Target, a bacterial DNA-binding transcriptional regulator of the MarR family: MESSELLGTRLRLLLDLLDDGVTALYPSLGLEGFRPRFTPILRQLAAEGPASIRDLARAIGVTHSAASQTVAQMAKEELVTLSPGADARQRIVRLTSRAEALLPALDREWAATSAAAAELDAELPYPLSRLVDEALEALRRRPMRDRISESARRL

Starting design, an 86-residue minibinder: PPPLYNPDMTLDEFIAYVLSVFEAHGRDKVAEEFRRLVAAAGDERLEALVREFFAPYLAEDEENLTDEEVLNRAFDFVDWLDEQAQ

A model of the two together, with the target as the first chain:
């Protein structure tokens, strides 16, 4: 099996192993309903205040649909509320008091996760964090769909 | 509440359900915008767009959605449909 085979499958396994370590601490930190994917939105709202789903998506670098799905899940966990904006289609997202009360525990978890990630990076010949950033940039510049289509034409 | 779309639904059933979600939440102006966008798209194009938008959610086998999740999905579809009309 060549090293590039089953890349997607192996990346899913890697993510599961990384997430298991992250989510394993949540009960001891009082974060039972919190999901790692909430972090970018939570941090953006805490730093900059209420925002539309469109502005959140833009700020954290995800699709509008991805931001909207995450916001809906955060609302289900009572971490945010949504209200109408000035435009009838605008949905303004605000942190709840419950979310604000969780921020100190989340800050501790984020620091622990960052420290663990730095230790993992140091064990590797090339830092995983840097490789991920470079891979993301390469795929934004030339999407995987295009790479697959071009390769299929040559085979 | 049930998901907004599944393959067994007719286009008319889908449209009616989306409208009912907006109306139940007092979003009559968005419901009017949805009606306009639906009329502008036409049935064949709308059916193709619905299938494209909802394909990821069918793959996820979503069940037990909250009222807010259904409403949020309806807003997302209206925004997406409007973008496709540009």
């Amino acid at each position: 099996m060549e090293s590039s085979e089953l890349l997607g499958t192996r990346l899913r396994l890697l993510l599961d192993l990384l997430d298991d370590g992250v989510t394993a601490l949540y009960p001891s930190l009082g974060l039972e309903g919190f999901r790692p994917r909430f972090t970018p939105i939570l941090r953006q709202l805490a730093a900059e205040g209420p925002a539309s789903i469109r502005d959140l998506a833009r700020a954290i670098g995800v699709t509008h649909s991805a931001a909207s799905q995450t916001v809906a899940q955060m609302a289900k966990e009572e971490l945010v509320t949504l209200s109408p904006g000035a435009d009838a289609r605008q949905r303004i997202v605000r942190l709840t008091s419950r979310a604000e009360a969780l921020l100190p525990a989340l800050d501790r978890e984020w620091a622990a996760t960052s420290a663990a990630a730095a230790e993992l990076d140091a064990e590797l010949p090339y830092p995983l964090s840097r490789l991920v950033d470079e891979a993301l940039e390469a795929l934004r510049r030339r999407p995987m769909r295009d790479r697959i289509s071009e390769s299929a034409r040559r085979l | 509440p049930p998901p907004l779309y599944n393959p067994d639904m007719t286009l008319d059933e889908f449209i009616a359900y989306v409208l009912s979600v907006f109306e139940a939440h007092g979003r009559d102006k968005v419901a009017e915008e949805f009606r306009r966008l639906v009329a502008a798209a036409g049935d064949e194009r709308l059916e193709a767009l619905v299938r494209e938008f909802f394909a990821p959610y069918l793959a996820e086998d979503e069940e037990n959605l909250t009222d807010e999740e259904v409403l949020n999905r309806a807003f997302d579809f209206v925004d997406w449909l409007d973008e496709q009309a540009q």

The site includes a target helix bearing S65, S68, Q69 and A72, and a loop and strand bearing A88, R89 and R91. The starting binder meets it mainly through helix 4, where D76, D79 and D82 form salt bridges with these arginines and F75 packs against them. All structures and binding changes described here come from computational prediction, and none has been measured.

## Step 1: Y57F

Y57F is expected to enhance affinity. In binder helix 3, tyrosine hydrogen-bonds to target S65 and rests on Q69. Phenylalanine lacks the hydroxyl and lies against S68 and Q69. The binder shifts, bringing its F53 and P56 onto target S65, while its D76 loses the salt bridge with target R91. The added packing may outweigh the lost polar contacts. This variant becomes the parent sequence, on which further changes are made.

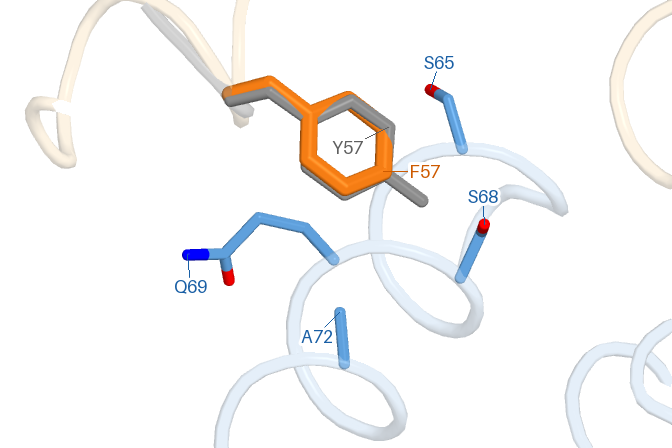
Y57F near target S65, S68 and Q69, with the old binder laid onto the new pose, the old side chain gray, the new one orange and target residues blue. Throughout, dashed lines are the polar contacts of just the one model drawn; only those that persist from model to model count as bonds in the text.

## Step 2: V78P

V78P is expected to reduce affinity sharply. Valine only grazes target R89, yet the variant cannot be placed reliably on the target. Proline lacks a backbone amide hydrogen and probably distorts binder helix 4. V78 stays.

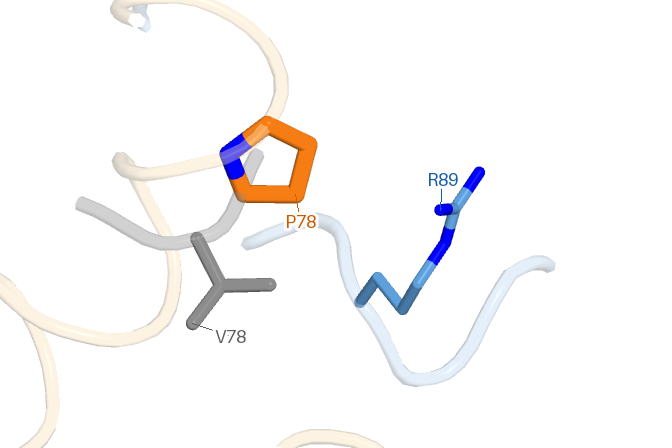
V78P beside target R89.

## Step 3: N72K

A large reduction in affinity is expected from N72K. The helix 4 asparagine hydrogen-bonds to target R91, whereas lysine leaves the binding mode uncertain. A longer, positive side chain plausibly suits the arginine poorly, and the change is dropped.

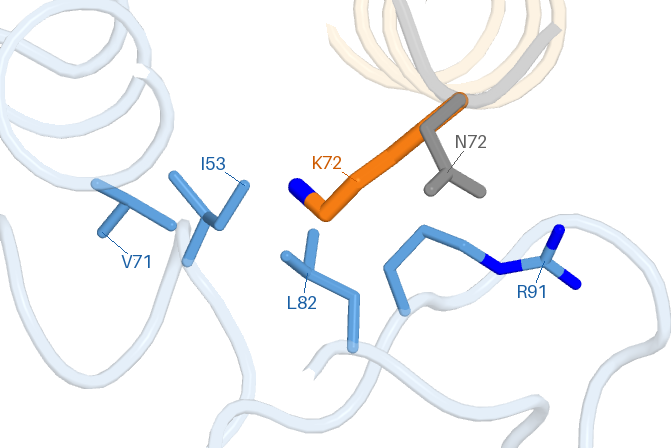
N72K laid onto the earlier pose, near target I53, V71, L82 and R91.

## Step 4: E33F and W80F

Together, E33F and W80F are expected to reduce affinity greatly. In the parent sequence, E33 of helix 2 forms a salt bridge with target R89, and W80 of helix 4 packs against target H64. The double variant yields no dependable complex. Losing the charge pair could be responsible, but this step cannot separate the two changes. The pair is discarded.

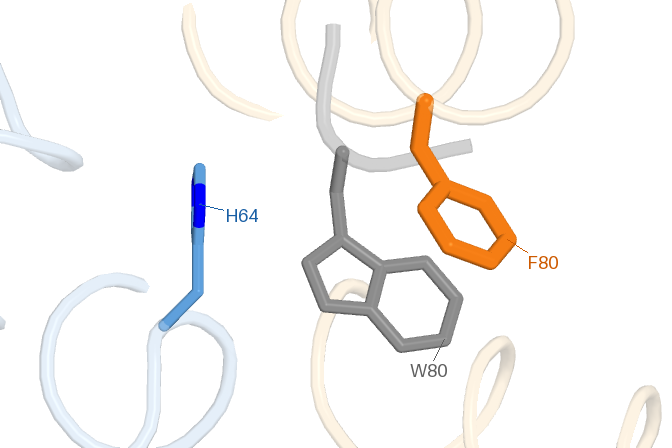
W80F laid onto the earlier pose, beside target H64.

## Step 5: W80L

With W80L, expected affinity falls steeply. A branched aliphatic group replaces the rings that lay against target H64, and the binder's placement becomes unclear. Leucine may be a poor substitute for a flat aromatic face. The parent sequence is unchanged.

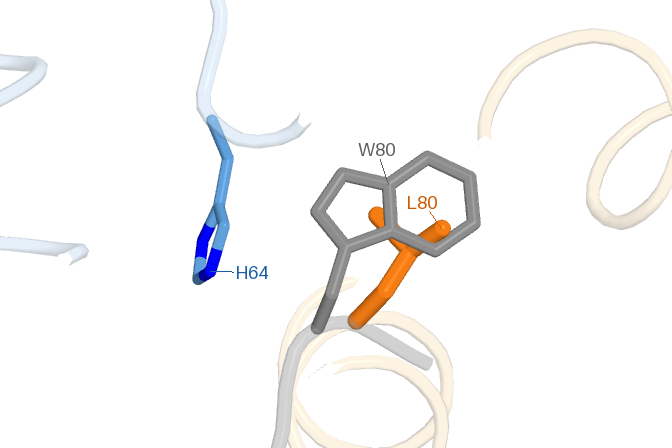
W80L superimposed on the earlier pose, with target H64.

## Step 6: W80H

W80H is expected to leave affinity about the same. Histidine makes no lasting contact with target H64, and the binder shifts. Its F53 and P56 leave target S65, while its R27 and K29 reach target P84 and A88. These gains and losses may cancel, and the change is not adopted.

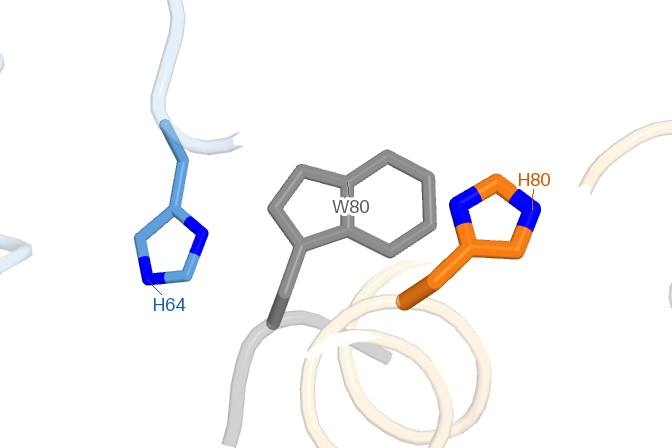
W80H and target H64.

## Step 7: E83A

E83A is expected to reduce affinity. The helix 4 glutamate lies against target R54 and forms a salt bridge with R58. With alanine, no clear binding mode emerges. Both reach and charge are removed, and either could matter. E83 is retained.

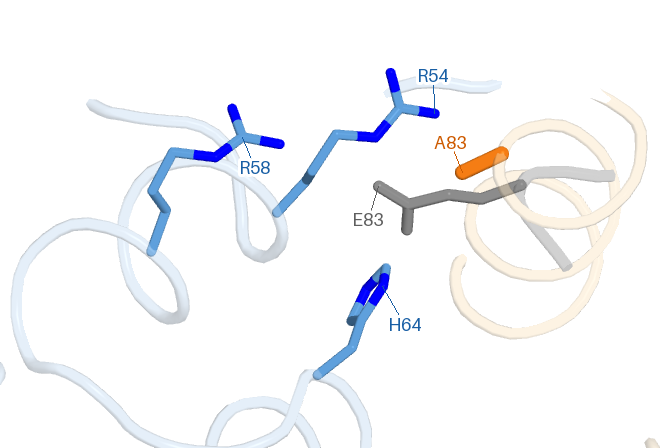
E83A near target R54, R58 and H64.

## Step 8: D82E

For D82E, the expectation is much weaker affinity. Aspartate in helix 4 both touches target R89 and pairs with its charge, while the glutamate variant has no well-defined pose. Since the charge is preserved, the extra methylene may upset the local geometry. D82 remains.

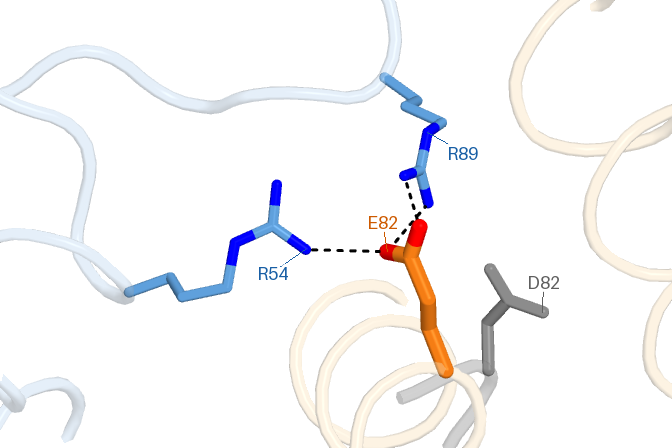
D82E with target R54 and R89.

## Step 9: P56M

P56M makes little difference to expected affinity. Proline in helix 3 touches target S65 and Q69, and methionine keeps only Q69. As the pose shifts, binder F53 and F57 lose some packing, but binder K29, E33 and N72 gain contact with target A88, R89 and L82, respectively. The trade appears even, and P56 stays.

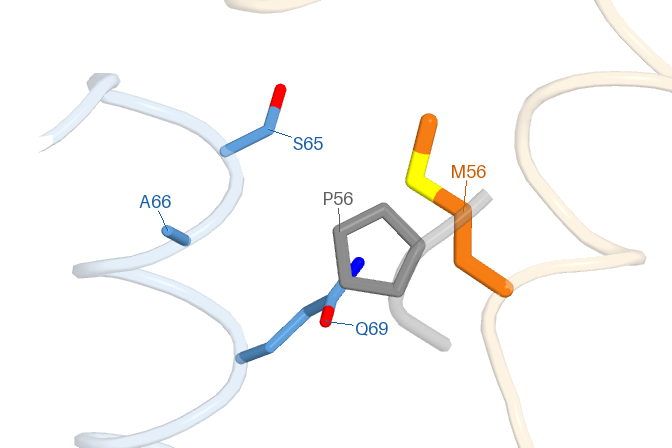
P56M near target S65, A66 and Q69.

## Step 10: W80F

On its own, W80F is expected to enhance affinity greatly. The smaller ring still packs against target H64, and the contacts change elsewhere. Binder D82 gains a salt bridge with target R54, binder E83 a hydrogen bond to target H64, and binder E52 a backbone hydrogen bond to target S65. Binder E60 leaves target Q69, and binder N72 loses its hydrogen bond to target R91.

Phenylalanine may let helix 4 settle better than bulky tryptophan does, while being flatter than leucine and less polar than histidine. Step 4 used the same parent sequence, so its loss now points to E33F, at least in that combination. W80F is carried forward.

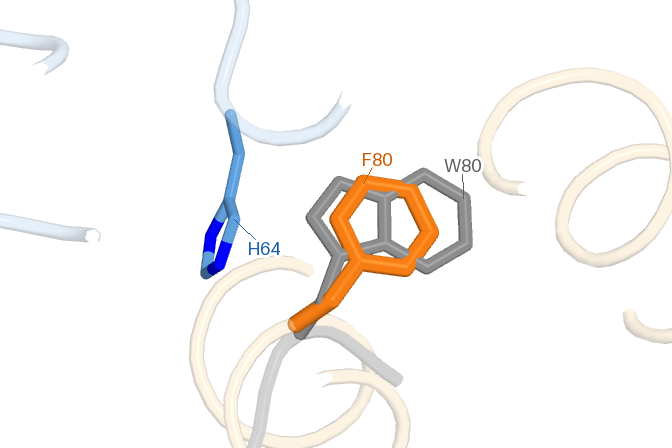
W80F beside target H64.

## Step 11: I15R

Affinity is expected to hold steady with I15R. Neither side chain at this helix 1 position makes a persistent target contact, which probably explains the indifference. The change is not kept.

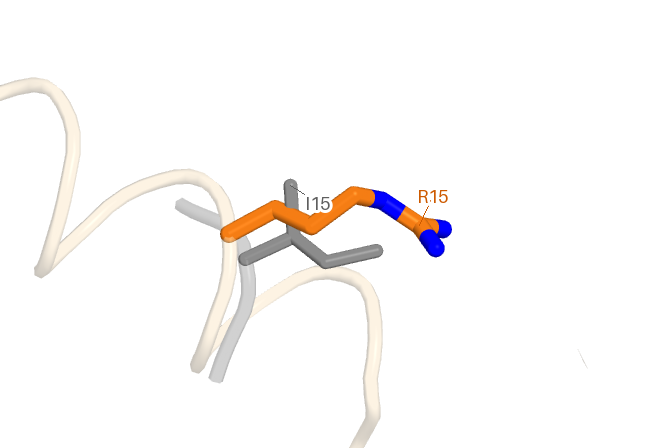
I15R, with no target residue close enough to draw.

## Step 12: E33D and D76F

The combination of E33D and D76F is expected to enhance affinity. Binder D33 preserves the salt bridge with target R89 and also packs against it. In helix 4, D76 had touched target I53 and H64 and hydrogen-bonded to H64 and S68. F76 instead nestles among target I53, S68, L82 and R91, where the aliphatic side chains and the arginine plausibly suit a ring.

Elsewhere, binder D79 gains contacts with target R54 and H64, and binder V30 with target A88, while the recent hydrogen bonds from binder E52 and E83 disappear. Neither change can be credited alone, and both enter the parent sequence.

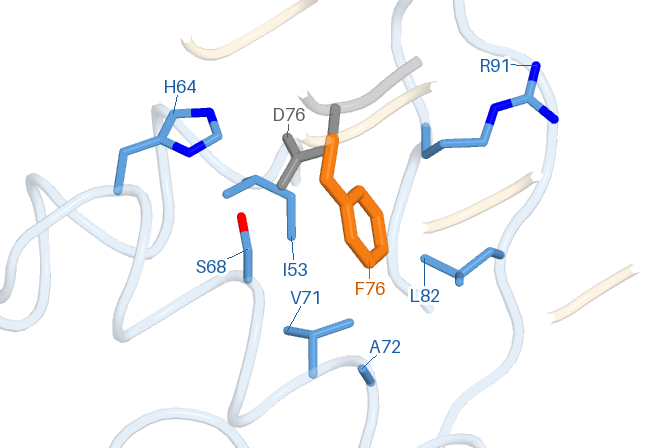
D76F among target I53, H64, S68, L82 and R91.

## Step 13: D79N

D79N is expected to reduce affinity severely. The helix 4 aspartate holds target R54 through a salt bridge, packing and a backbone hydrogen bond, and also hydrogen-bonds to H64. Asparagine, similar in size but neutral, keeps only the bond to H64. Salt bridges from binder D82 to target R54 and from binder E69 to target K76 also vanish. The charge at position 79 therefore seems to anchor a wider network, and D79 stays.

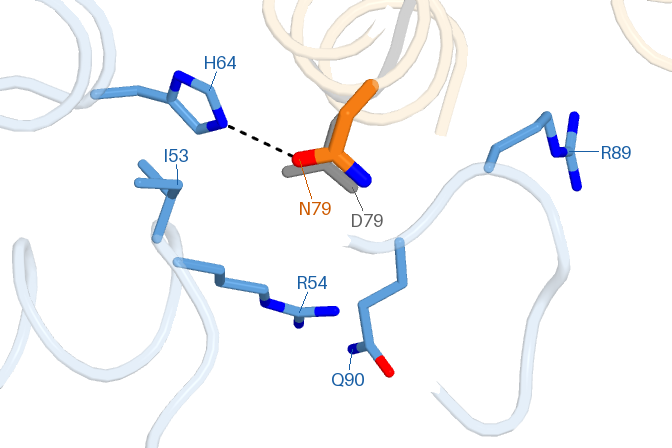
D79N near target I53, R54, H64 and R89.

## Step 14: E83L

No appreciable change in affinity is expected from E83L. In the current parent sequence, glutamate rests on target R54 without a salt bridge. Leucine keeps that contact and also reaches H64. Together with the alanine result on an earlier parent sequence, this suggests that bulk matters more than charge here. The change is not adopted.

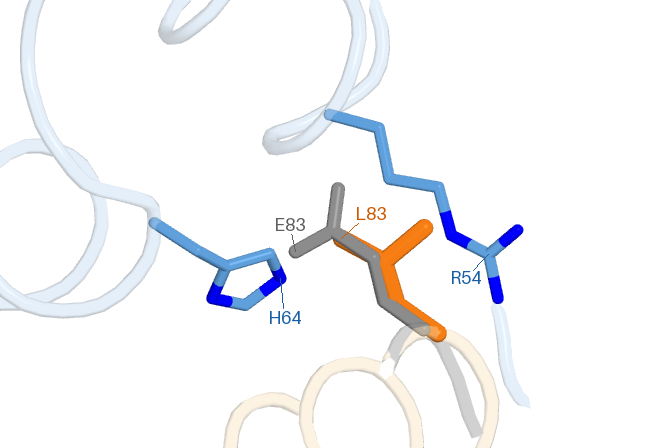
E83L with target R54 and H64.

## Step 15: E83P

E83P brings a large drop in expected affinity. Where glutamate leaned on target R54, proline leaves the complex poorly defined. As at position 78, it probably disturbs the backbone of helix 4. The parent sequence stands.

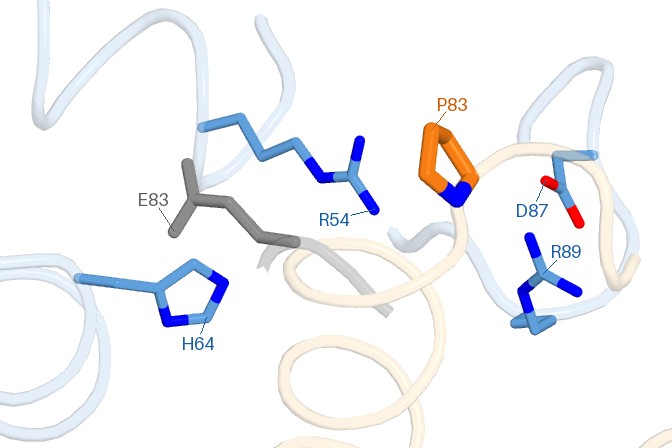
E83P laid onto the earlier pose, near target R54, H64, D87 and R89.

## What the target wants

The best design overall comes from step 12 and carries E33D, Y57F, D76F and W80F. Its interface is predicted with confidence, and its expected affinity is far above that of the start.

Final sequence: PPPLYNPDMTLDEFIAYVLSVFEAHGRDKVAEDFRRLVAAAGDERLEALVREFFAPFLAEDEENLTDEEVLNRAFFFVDFLDEQAQ

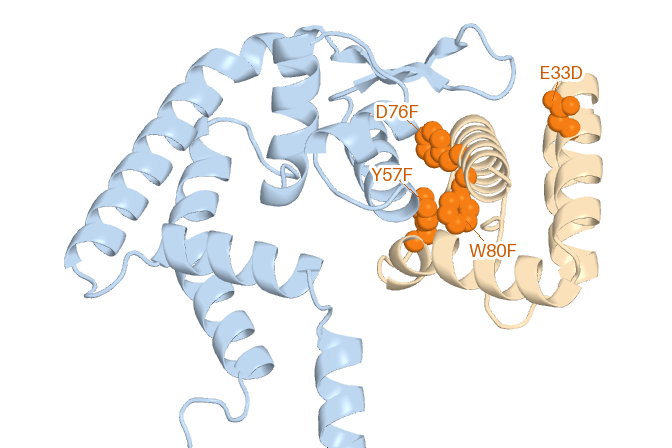
The whole final complex, with the target pale blue, the binder pale orange and the side chains that differ from the start as orange spheres.

The predictions favor a binder whose helix 4 presents acids to the target's arginines. Binder D79 pairs with target R54 and appears to need its charge. Binder D82 bridges target R54 and R89, and the shorter acid is preferred there. From helix 2, an acid at position 33 also engages target R89. Further salt bridges, untested by any change, join binder E60 to target R35 and R37 and binder E69 to target K76.

Alongside these charges, the predictions favor phenylalanine: binder F57 against target S68 and Q69, and binder F80 against target H64. Binder F76 fits among target I53, L82 and R91, although its benefit is seen only together with E33D. Binder position 83 accepts glutamate or leucine, both long enough to reach target R54.

On the binder, the predictions argue against proline at 78 or 83, lysine at 72, asparagine at 79, leucine at 80, glutamate at 82, alanine at 83 and probably phenylalanine at 33.